# An antibody Fv against a streptococcal DUF2969 family protein

The target was a DUF2969 family protein from an unclassified Streptococcus.

Target sequence: MTKQEALEIIKNENLKVNWFNSHPVEENEMVIEQKEEFYNVYGTDERAAILGIVETFNSLSEALENLIYRARL

Starting Fv, numbered sequentially along each chain: VH: EVQLVESGGGLVQPGGSLRLSCAASGFTLRYQQMHWVRQAPGKGLEWVASIDVYYKYPSYADSVKGRFTISADTSKNTAYLQMNSLRAEDTAVYYCARRETITDSSGYYVSIFDYWGQGTLVTVSS VL: DIQMTQSPSSLSASVGDRVTITCRASQSIVGLLAWYQQKPGKAPKLLIYSTSTLQSGVPSRFSGSRSGTDFTLTISSLQPEDFATYYCQQQFSGGKFTFGQGTKVEIK

The predicted pose of the binder on its target:
């Protein structure tokens, strides 16, 4: 999955996503961020705390697939 | 006290099926990621499957894809591994484990397996 | 996938010895490496995560270090309870985890 493909899905499905720190972490959203060579994907609860697991990827494509899958739920 | 208890292991013929259970106590599964790790006799640890319980996102090792299904029932606080089309090479002790995410001193998110069950033996033999 | 290569596969040592076990990752995992101890008939027990951080309750004779993709577990003075098999595990990525093949530490 490319960045452009993920952005189209996010827009068309109205997914609540924090795209690479485009805003401070907020409640009830999916976050994708980059730390050096790695990508982190996690969701937040109603208090903007990390909900469950943070997944770490070295592939942007895999990170985006995980992000979209979890954002749809 | 956090505890994980596996059950459902046994002797089965090749091509057969078994369902393993991992009963959790001392925490709720809802926000957890649960894993199955197996160990063949005299061999090392092999990761088999995981499930992100909240997001219902399963992952499988290539060696078991299409034959094994991981699931969870939050009302019973139990994770499951449905094993179909079993083969001799699936013979192992099967552990369930809870993944926890922590932040290290460099700000990286890391995963640990701090809690493991006692294991349940699956023997696949004619 | 990231492969973890452990060495040696086994070693013999006496109580009081300094023991060193190594683990190499096939590609960069930064410091995202854990060490586990397993005794016969028991589940693995976490010793060290993030290369060098000791899990709560783990004795200070255990330590970990890294040079690039080479990771080392050291037991500074081997105790009777330390005769076990040790596994490294890369803590990186995507719900897929790989373990080294293990190092059995036996009494001499």
């Amino acid at each position: 999955m490319t960045k452009q493909e993920a952005l189209e899905i996010i827009k068309n499905e109205n997914l609540k996503v924090n795209w690479f720190n485009s805003h401070p972490v907020e409640e009830n959203e999916m976050v994708i961020e980059q730390k050096e060579e790695f990508y982190n994907v996690y969701g937040t609860d109603e208090r903007a705390a990390i909900l469950g697991i943070v997944e770490t990827f070295n592939s942007l494509s895999e990170a985006l697939e995980n992000l979209i899958y979890r954002a749809r739920l | 006290e956090v505890q994980l208890v596996e059950s459902g292991g046994g002797l089965v013929q090749p091509g057969g099926s078994l369902r393993l259970s991992c009963a959790a106590s001392g925490f709720t599964l809802r926000y957890q990621q649960m894993h199955w790790v197996r160990q063949a006799p005299g061999k090392g640890l092999e990761w088999v499957a995981s499930i992100d319980v909240y997001y219902k996102y399963p992952s499988y090792a290539d060696s078991v894809k299409g034959r094994f299904t991981i699931s969870a029932d939050t009302s019973k606080n139990t994770a499951y591994l449905q094993m179909n089309s079993l083969r001799a090479e699936d013979t192992a002790v099967y552990y369930c484990a809870r993944r926890e995410t922590i932040t290290d001193s460099s700000g990286y998110y890391v995963s640990i397996f701090d809690y493991w069950g006692q294991g349940t033996l699956v023997t696949v033999s004619s | 996938d990231i492969q973890m290569t452990q060495s040696p596969s086994s070693l013999s040592a006496s109580v009081g010895d300094r023991v060193t076990i190594t683990c190499r990752a096939s590609q960069s995992i930064v410091g995202l490496l854990a060490w586990y101890q397993q005794k016969p008939g028991k589940a693995p027990k976490l010793l060290i995560y993030s290369t060098s951080t000791l899990q709560s309750g783990v004795p200070s004779r255990f330590s970990g270090s890294r040079s690039g993709t080479d990771f080392t577990l050291t037991i500074s003075s081997l105790q009777p309870e330390d005769f076990a098999t040790y596994y490294c595990q890369q803590q990186f990525s995507g719900g897929k985890f790989t373990f080294g093949q293990g190092t059995k530490v036996e009494i001499k």

All structures and binding outcomes described here were predicted by a model, and none was measured.

## VH Y108L and Y109L

In CDR-H3, Y108 lay against target K35 and F38 and hydrogen-bonded to E36, while Y109 covered target N40, I50 and V54. Replacing both with leucine decreased predicted affinity. L108 kept only F38, L109 lost N40, and the backbone hydrogen bond from VH S106 to target K35 disappeared. Leucine probably lacked the reach for this partly polar surface.

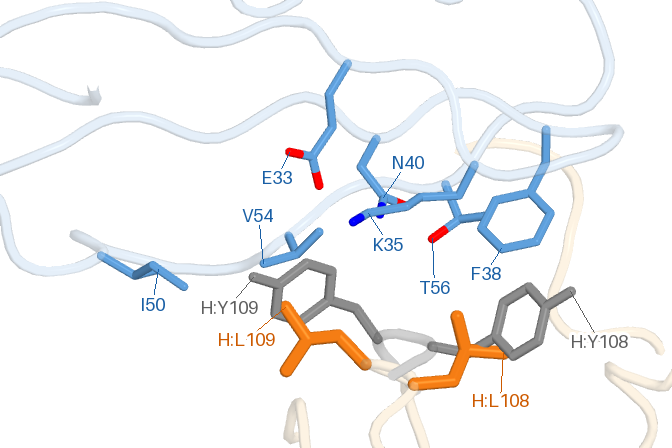
VH Y108L and Y109L near target K35, F38, N40 and V54, with old side chains gray, new ones orange and target residues blue. Each close-up shows one of several predicted models, with close polar atoms joined by dashes; the description keeps to bonds found in a majority of the models.

## VH D52F and Y57E, VL G95A

In CDR-H2, D52 grazed target I53 and R70, and Y57 rested on target Y69. G95, in CDR-L3, brushed target E55. The variant was computed to be unfavorable. F52 reached R70 and E57 hydrogen-bonded to Y69, but VH Y55 lost target M30 and R70, and VH Q33 lost its bond to E55. The new contacts may have come at the expense of existing ones.

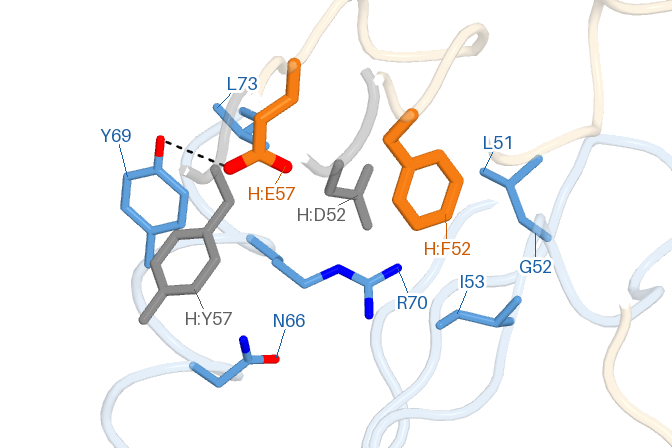
VH D52F and Y57E beside target I53, Y69, R70 and L73.

## VH Y31N and T101V, VL F97Y

Y31, in CDR-H1, leaned on target L51. T101, in CDR-H3, touched target V54 and hydrogen-bonded to its backbone, while F97 had no lasting contact. Computed binding went down. N31 left L51, V101 only skimmed V54, Y97 stayed unengaged, and VH R99 lost its contacts with target I53 and V54. Giving up hydrophobic cover on L51 was one plausible cost.

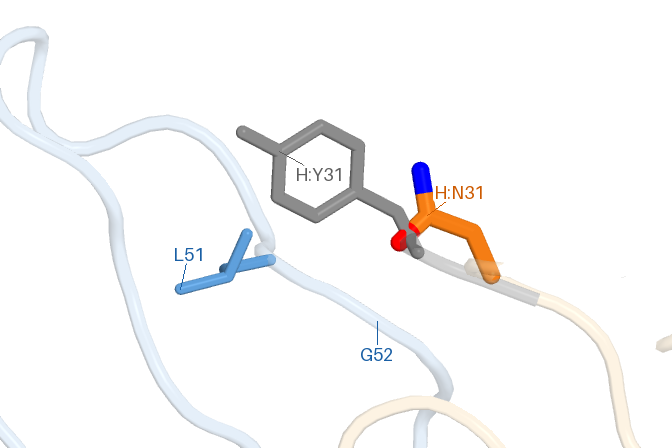
VH Y31N next to target L51 and G52.

## VH Y55D and Y57F, VL G94R

Y55 spanned target M30, R70 and L73, Y57 met target Y69, and G94 made a main-chain hydrogen bond with target T56. These mutations were predicted to be damaging. D55 formed a salt bridge with R70 but gave up M30, F57 stayed on Y69, and R94 lost the T56 bond. The added charge pair apparently could not offset the lost packing and hydrogen bonds.

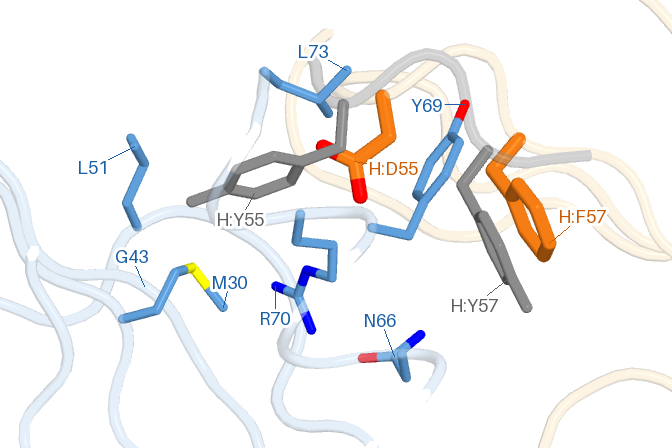
VH Y55D and Y57F with target M30, Y69, R70 and L73.

## VH Y54M and R99Y, VL S28T

Y54 sat on target L51. R99 formed a salt bridge with target E55 and also held I53 and the V54 backbone, and S28 hydrogen-bonded to target E37. Predicted affinity decreased, and the Fv shifted on the target. M54 touched D45 as well as L51, but Y99 found no stable partner and T28 left E37. Removing the positive charge opposite E55 likely contributed.

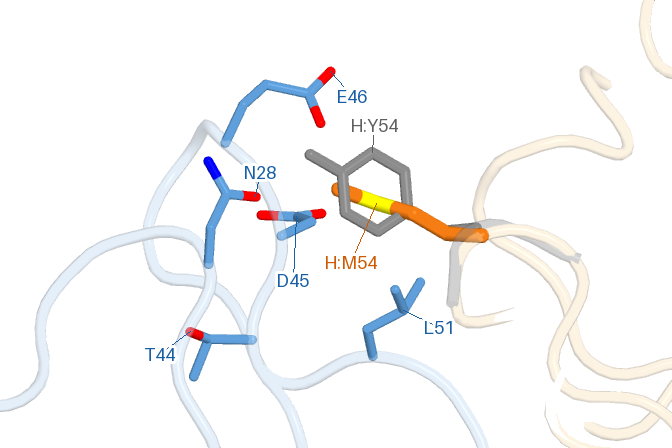
VH Y54M near target D45 and L51, with the old binder superimposed on the new pose.

## VH D52N and Y54R

D52 lay at the edge of target I53 and R70, and Y54 covered target L51. Computed binding went down sharply. No reliable pose emerged, so contacts could not explain the result. Both mutations made CDR-H2 more positive, which may have suited neither hydrophobic L51 nor basic R70.

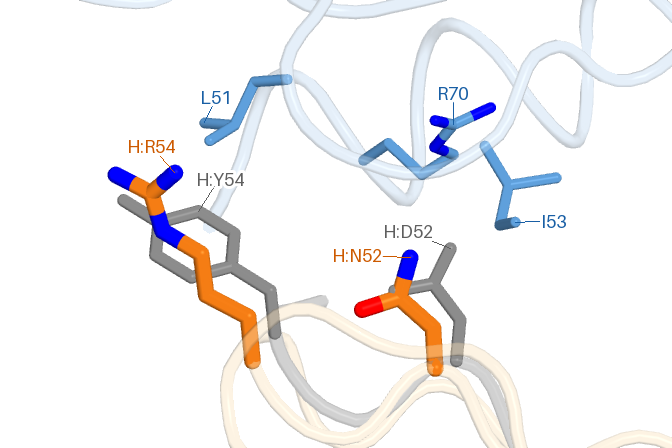
VH D52N and Y54R near target L51, I53 and R70, with the variant superimposed on the parent's pose.

## VH D52N and Y55R

Here D52N was paired with arginine in place of the tyrosine lying across target M30, R70 and L73. The pair was computed to be strongly unfavorable, again without a dependable pose. Repulsion from R70 was plausible, but the role of the shared D52N could not be separated from that of either arginine.

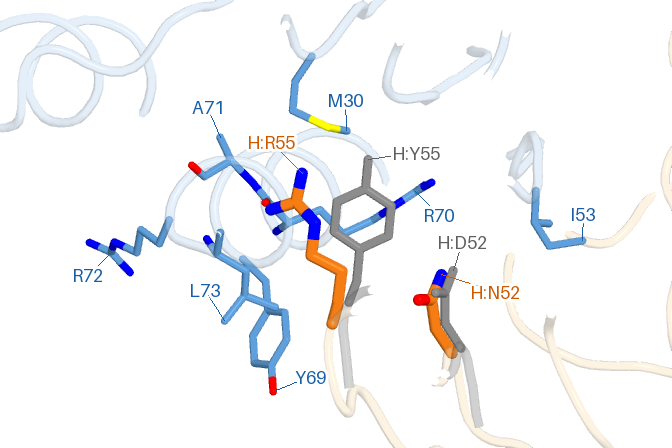
VH Y55R and D52N near target M30, R70 and L73, with the variant overlaid on the parent's pose.

## VH Y109F, VL G94A and G95S

Y109 covered target N40, I50 and V54, G94 was bonded to the target T56 backbone, and G95 brushed target E55. Predicted affinity decreased steeply. F109 kept the tyrosine's packing, but A94 and VL S93 both lost their bonds to T56, S95 made no lasting contact, and VH S106 released target K35. Position 94 may need the backbone freedom of glycine, although no variant tested that alone.

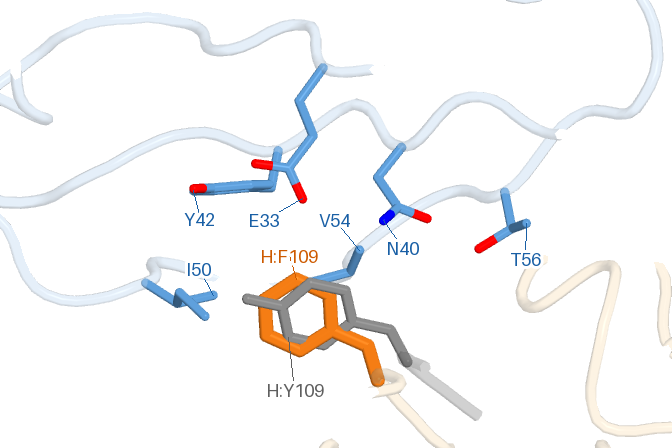
VH Y109F against target N40, I50 and V54.

## VH Y31L and T101M

Y31 rested on target L51, and T101 touched and hydrogen-bonded to target V54. This combination was predicted to be advantageous and became the parent. L31 kept L51, while M101 traded the hydrogen bond for packing on both I53 and V54. Aliphatic side chains seemed well matched to this hydrophobic target loop.

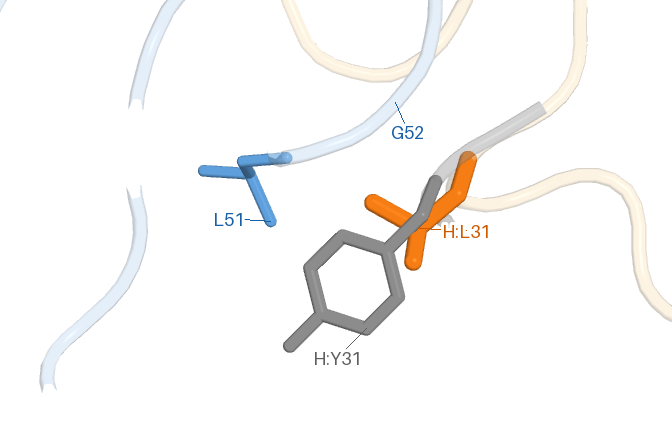
VH Y31L beside target L51 and G52.

## VL Q91K, F92N and G95S

In CDR-L3, Q91 had no stable partner, F92 lay on target F38 and T56, and G95 skimmed target E55. Computed binding went up, and all three mutations were carried forward. K91 formed a salt bridge with E55 and hydrogen-bonded to the side chain and backbone of T56, and S95 also bonded to E55. N92 made little contact, but VL L32 now met F38. The richer polar network around E55 probably outweighed the lost ring.

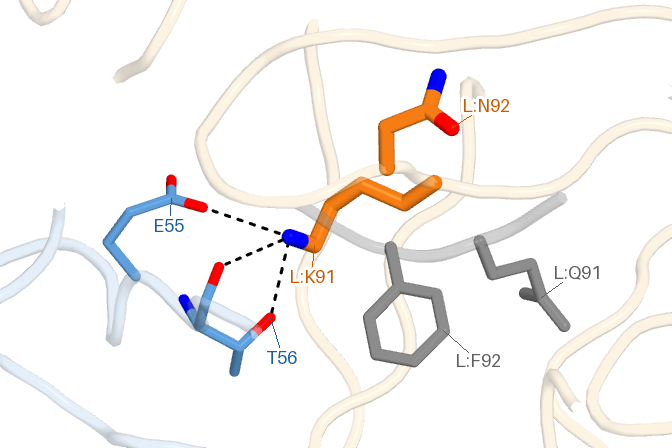
VL F92N and Q91K near target E55 and T56, with the old binder superimposed on the new pose.

## VH R99V, VL N92F and S93Y

R99 paired with target E55 and N92 grazed target T56. S93 touched target F57 and hydrogen-bonded to E62 and the N58 backbone. The variant was predicted to be severely damaging. Neither V99 nor F92 engaged the target, and Y93 packed broadly, from F38 to N58, without the serine's hydrogen bonds. Added bulk seemed a poor substitute for those bonds and the salt bridge.

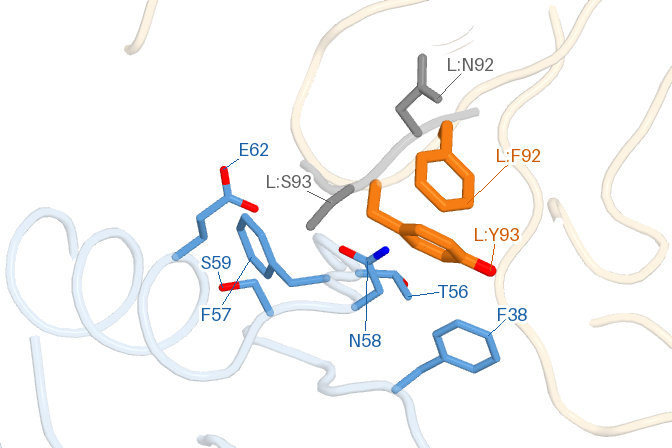
VL S93Y and N92F among target F38, T56, F57, N58 and E62.

## VH L31R, Y55F and Y109Q

L31 touched target L51, Y55 covered target M30, R70 and L73, and Y109 lay on target N40, V54 and T56. Predicted affinity decreased. R31 gained a salt bridge with D45 and F55 kept the tyrosine's contacts, but Q109 only brushed V54, and VH S106 and Y108 both left target K35. Loosened CDR-H3 packing was the likeliest cause.

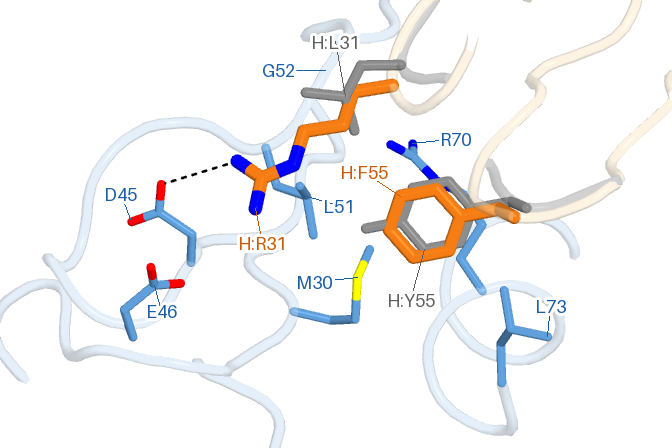
VH Y55F and L31R with target M30, D45, L51, R70 and L73.

## VH Y57Q and M101Y, VL S95K

Y57 rested on target Y69, M101 packed against target I53 and V54, and S95 hydrogen-bonded to target E55. Computed binding went down a long way, leaving no trustworthy pose to interpret. The larger residues at 101 and 95 may have crowded the interface, but that was conjecture.

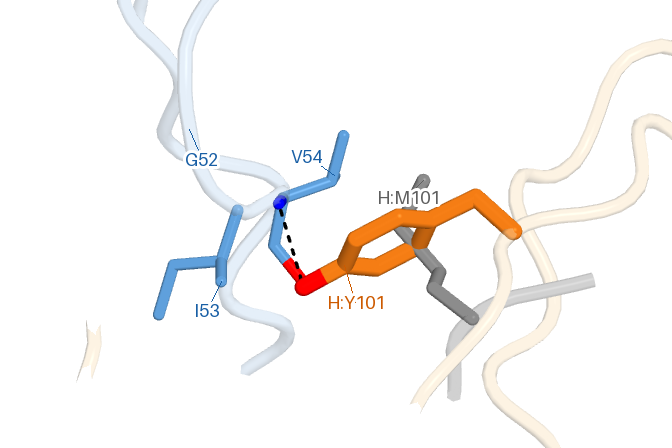
VH M101Y near target G52, I53 and V54.

## VH Y57L, M101V and I102L

Y57 met target Y69, M101 covered target I53 and V54, and I102 had no persistent contact. Predicted affinity increased, making this variant the parent. L57 stayed on Y69, V101 kept only I53, and L102 remained unengaged. Several contacts elsewhere were lost, including VH Y55 with target M30, so the contacts did not account for the gain. They did suggest that smaller aliphatic residues sufficed at 57 and 101.

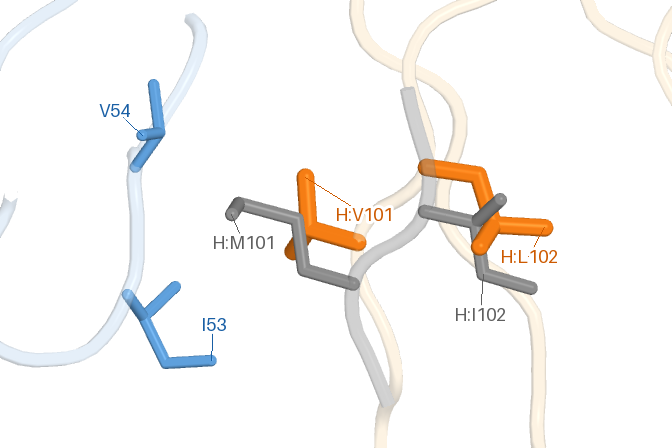
VH M101V and I102L beside target I53 and V54.

## VH D52E and Y109R, VL S95T

D52 grazed target I53, Y109 covered target N40 and V54, and S95 held target E55 through side chain and backbone. The changes were computed to be highly unfavorable. E52 and R109 formed salt bridges with R70 and E33, respectively, but T95 lost both hydrogen bonds and VL S93 left target F57 and N58. Disturbing CDR-L3 probably cost more than the new charge pairs returned.

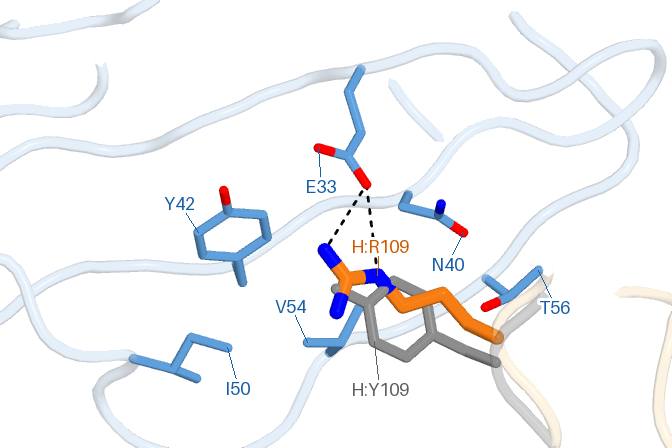
VH Y109R near target E33, N40 and V54.

## VH T28D and L31Y, VL K91Q

T28 had no regular partner, L31 lay on target L51 and G52, and K91 bound target E55 and the T56 backbone. Predicted affinity decreased greatly. D28 and Q91 made no lasting contacts, Y31 kept only L51, and VL S93 again left target F57 and N58. The result was consistent with K91 anchoring CDR-L3, though it was not changed alone.

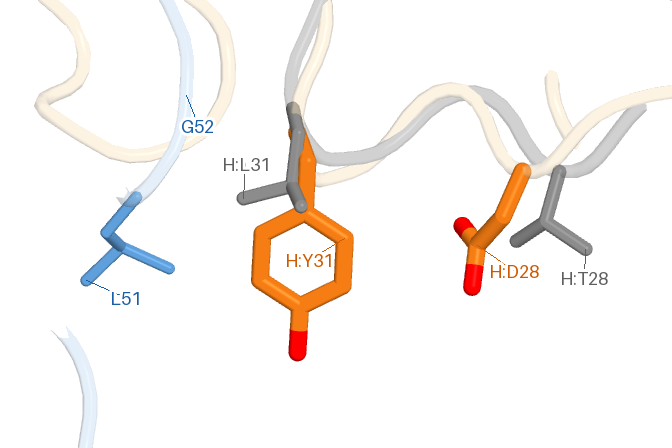
VH L31Y and T28D near target L51 and G52.

## VH R99K, VL L32V and G94S

R99 paired with target E55, L32 touched target F38, and G94 bonded to the target T56 backbone. Computed binding went down substantially. K99 preserved the salt bridge, but V32 and VL V30 both lost F38. S94 exchanged its hydrogen bond for contact with F57, which VL S93 vacated. The cost therefore seemed to lie mainly in VL.

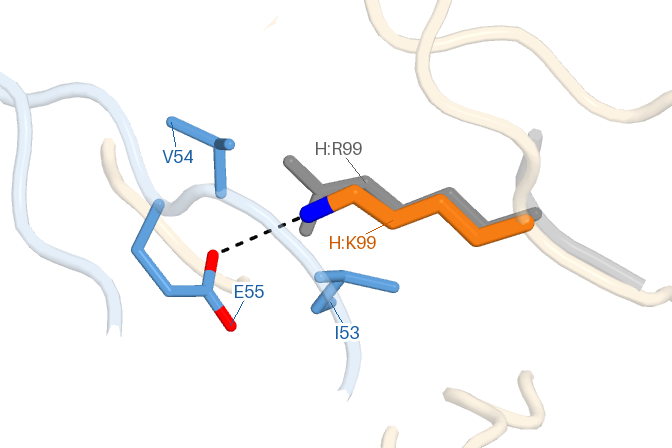
VH R99K with target I53, V54 and E55.

## The final design

The best design carried VH Y31L, Y57L, T101V and I102L with VL Q91K, F92N and G95S. Its predicted affinity was far higher than that of the starting Fv, and its interface was modelled with confidence.

Final sequence: VH: EVQLVESGGGLVQPGGSLRLSCAASGFTLRLQQMHWVRQAPGKGLEWVASIDVYYKLPSYADSVKGRFTISADTSKNTAYLQMNSLRAEDTAVYYCARREVLTDSSGYYVSIFDYWGQGTLVTVSS VL: DIQMTQSPSSLSASVGDRVTITCRASQSIVGLLAWYQQKPGKAPKLLIYSTSTLQSGVPSRFSGSRSGTDFTLTISSLQPEDFATYYCQQKNSGSKFTFGQGTKVEIK

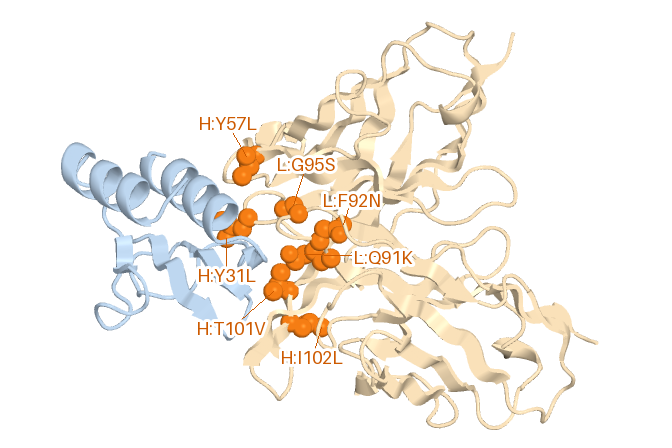
The final complex, with the target pale blue, the binder pale orange and side chains that differ from the start as orange spheres.

## What this target wants from a binder

The predictions favored a polar network centered on target E55 and T56, with positive charges at VH R99 and VL K91. Small residues completed it: VL S95 bonded to E55, G94 to the T56 backbone, and S93 to N58 and E62.

Around this center, they favored hydrophobic cover. Aliphatic side chains served at VH L31 on target L51, VH V101 on I53, VH L57 on Y69, and VL V30 and L32 on F38. Tyrosines remained at VH 54 on L51, VH 55 on R70 and L73, VH 108 on K35, E36 and F38, and VH 109 on N40 and V54.

The predictions disfavored variants that replaced VH D52, R99 or Y109, enlarged VL G94, or made CDR-H2 more positive. New salt bridges to target E33, D45 or R70 never rescued a variant that lost contacts elsewhere. Because every variant combined mutations, these preferences remained inferences about individual positions.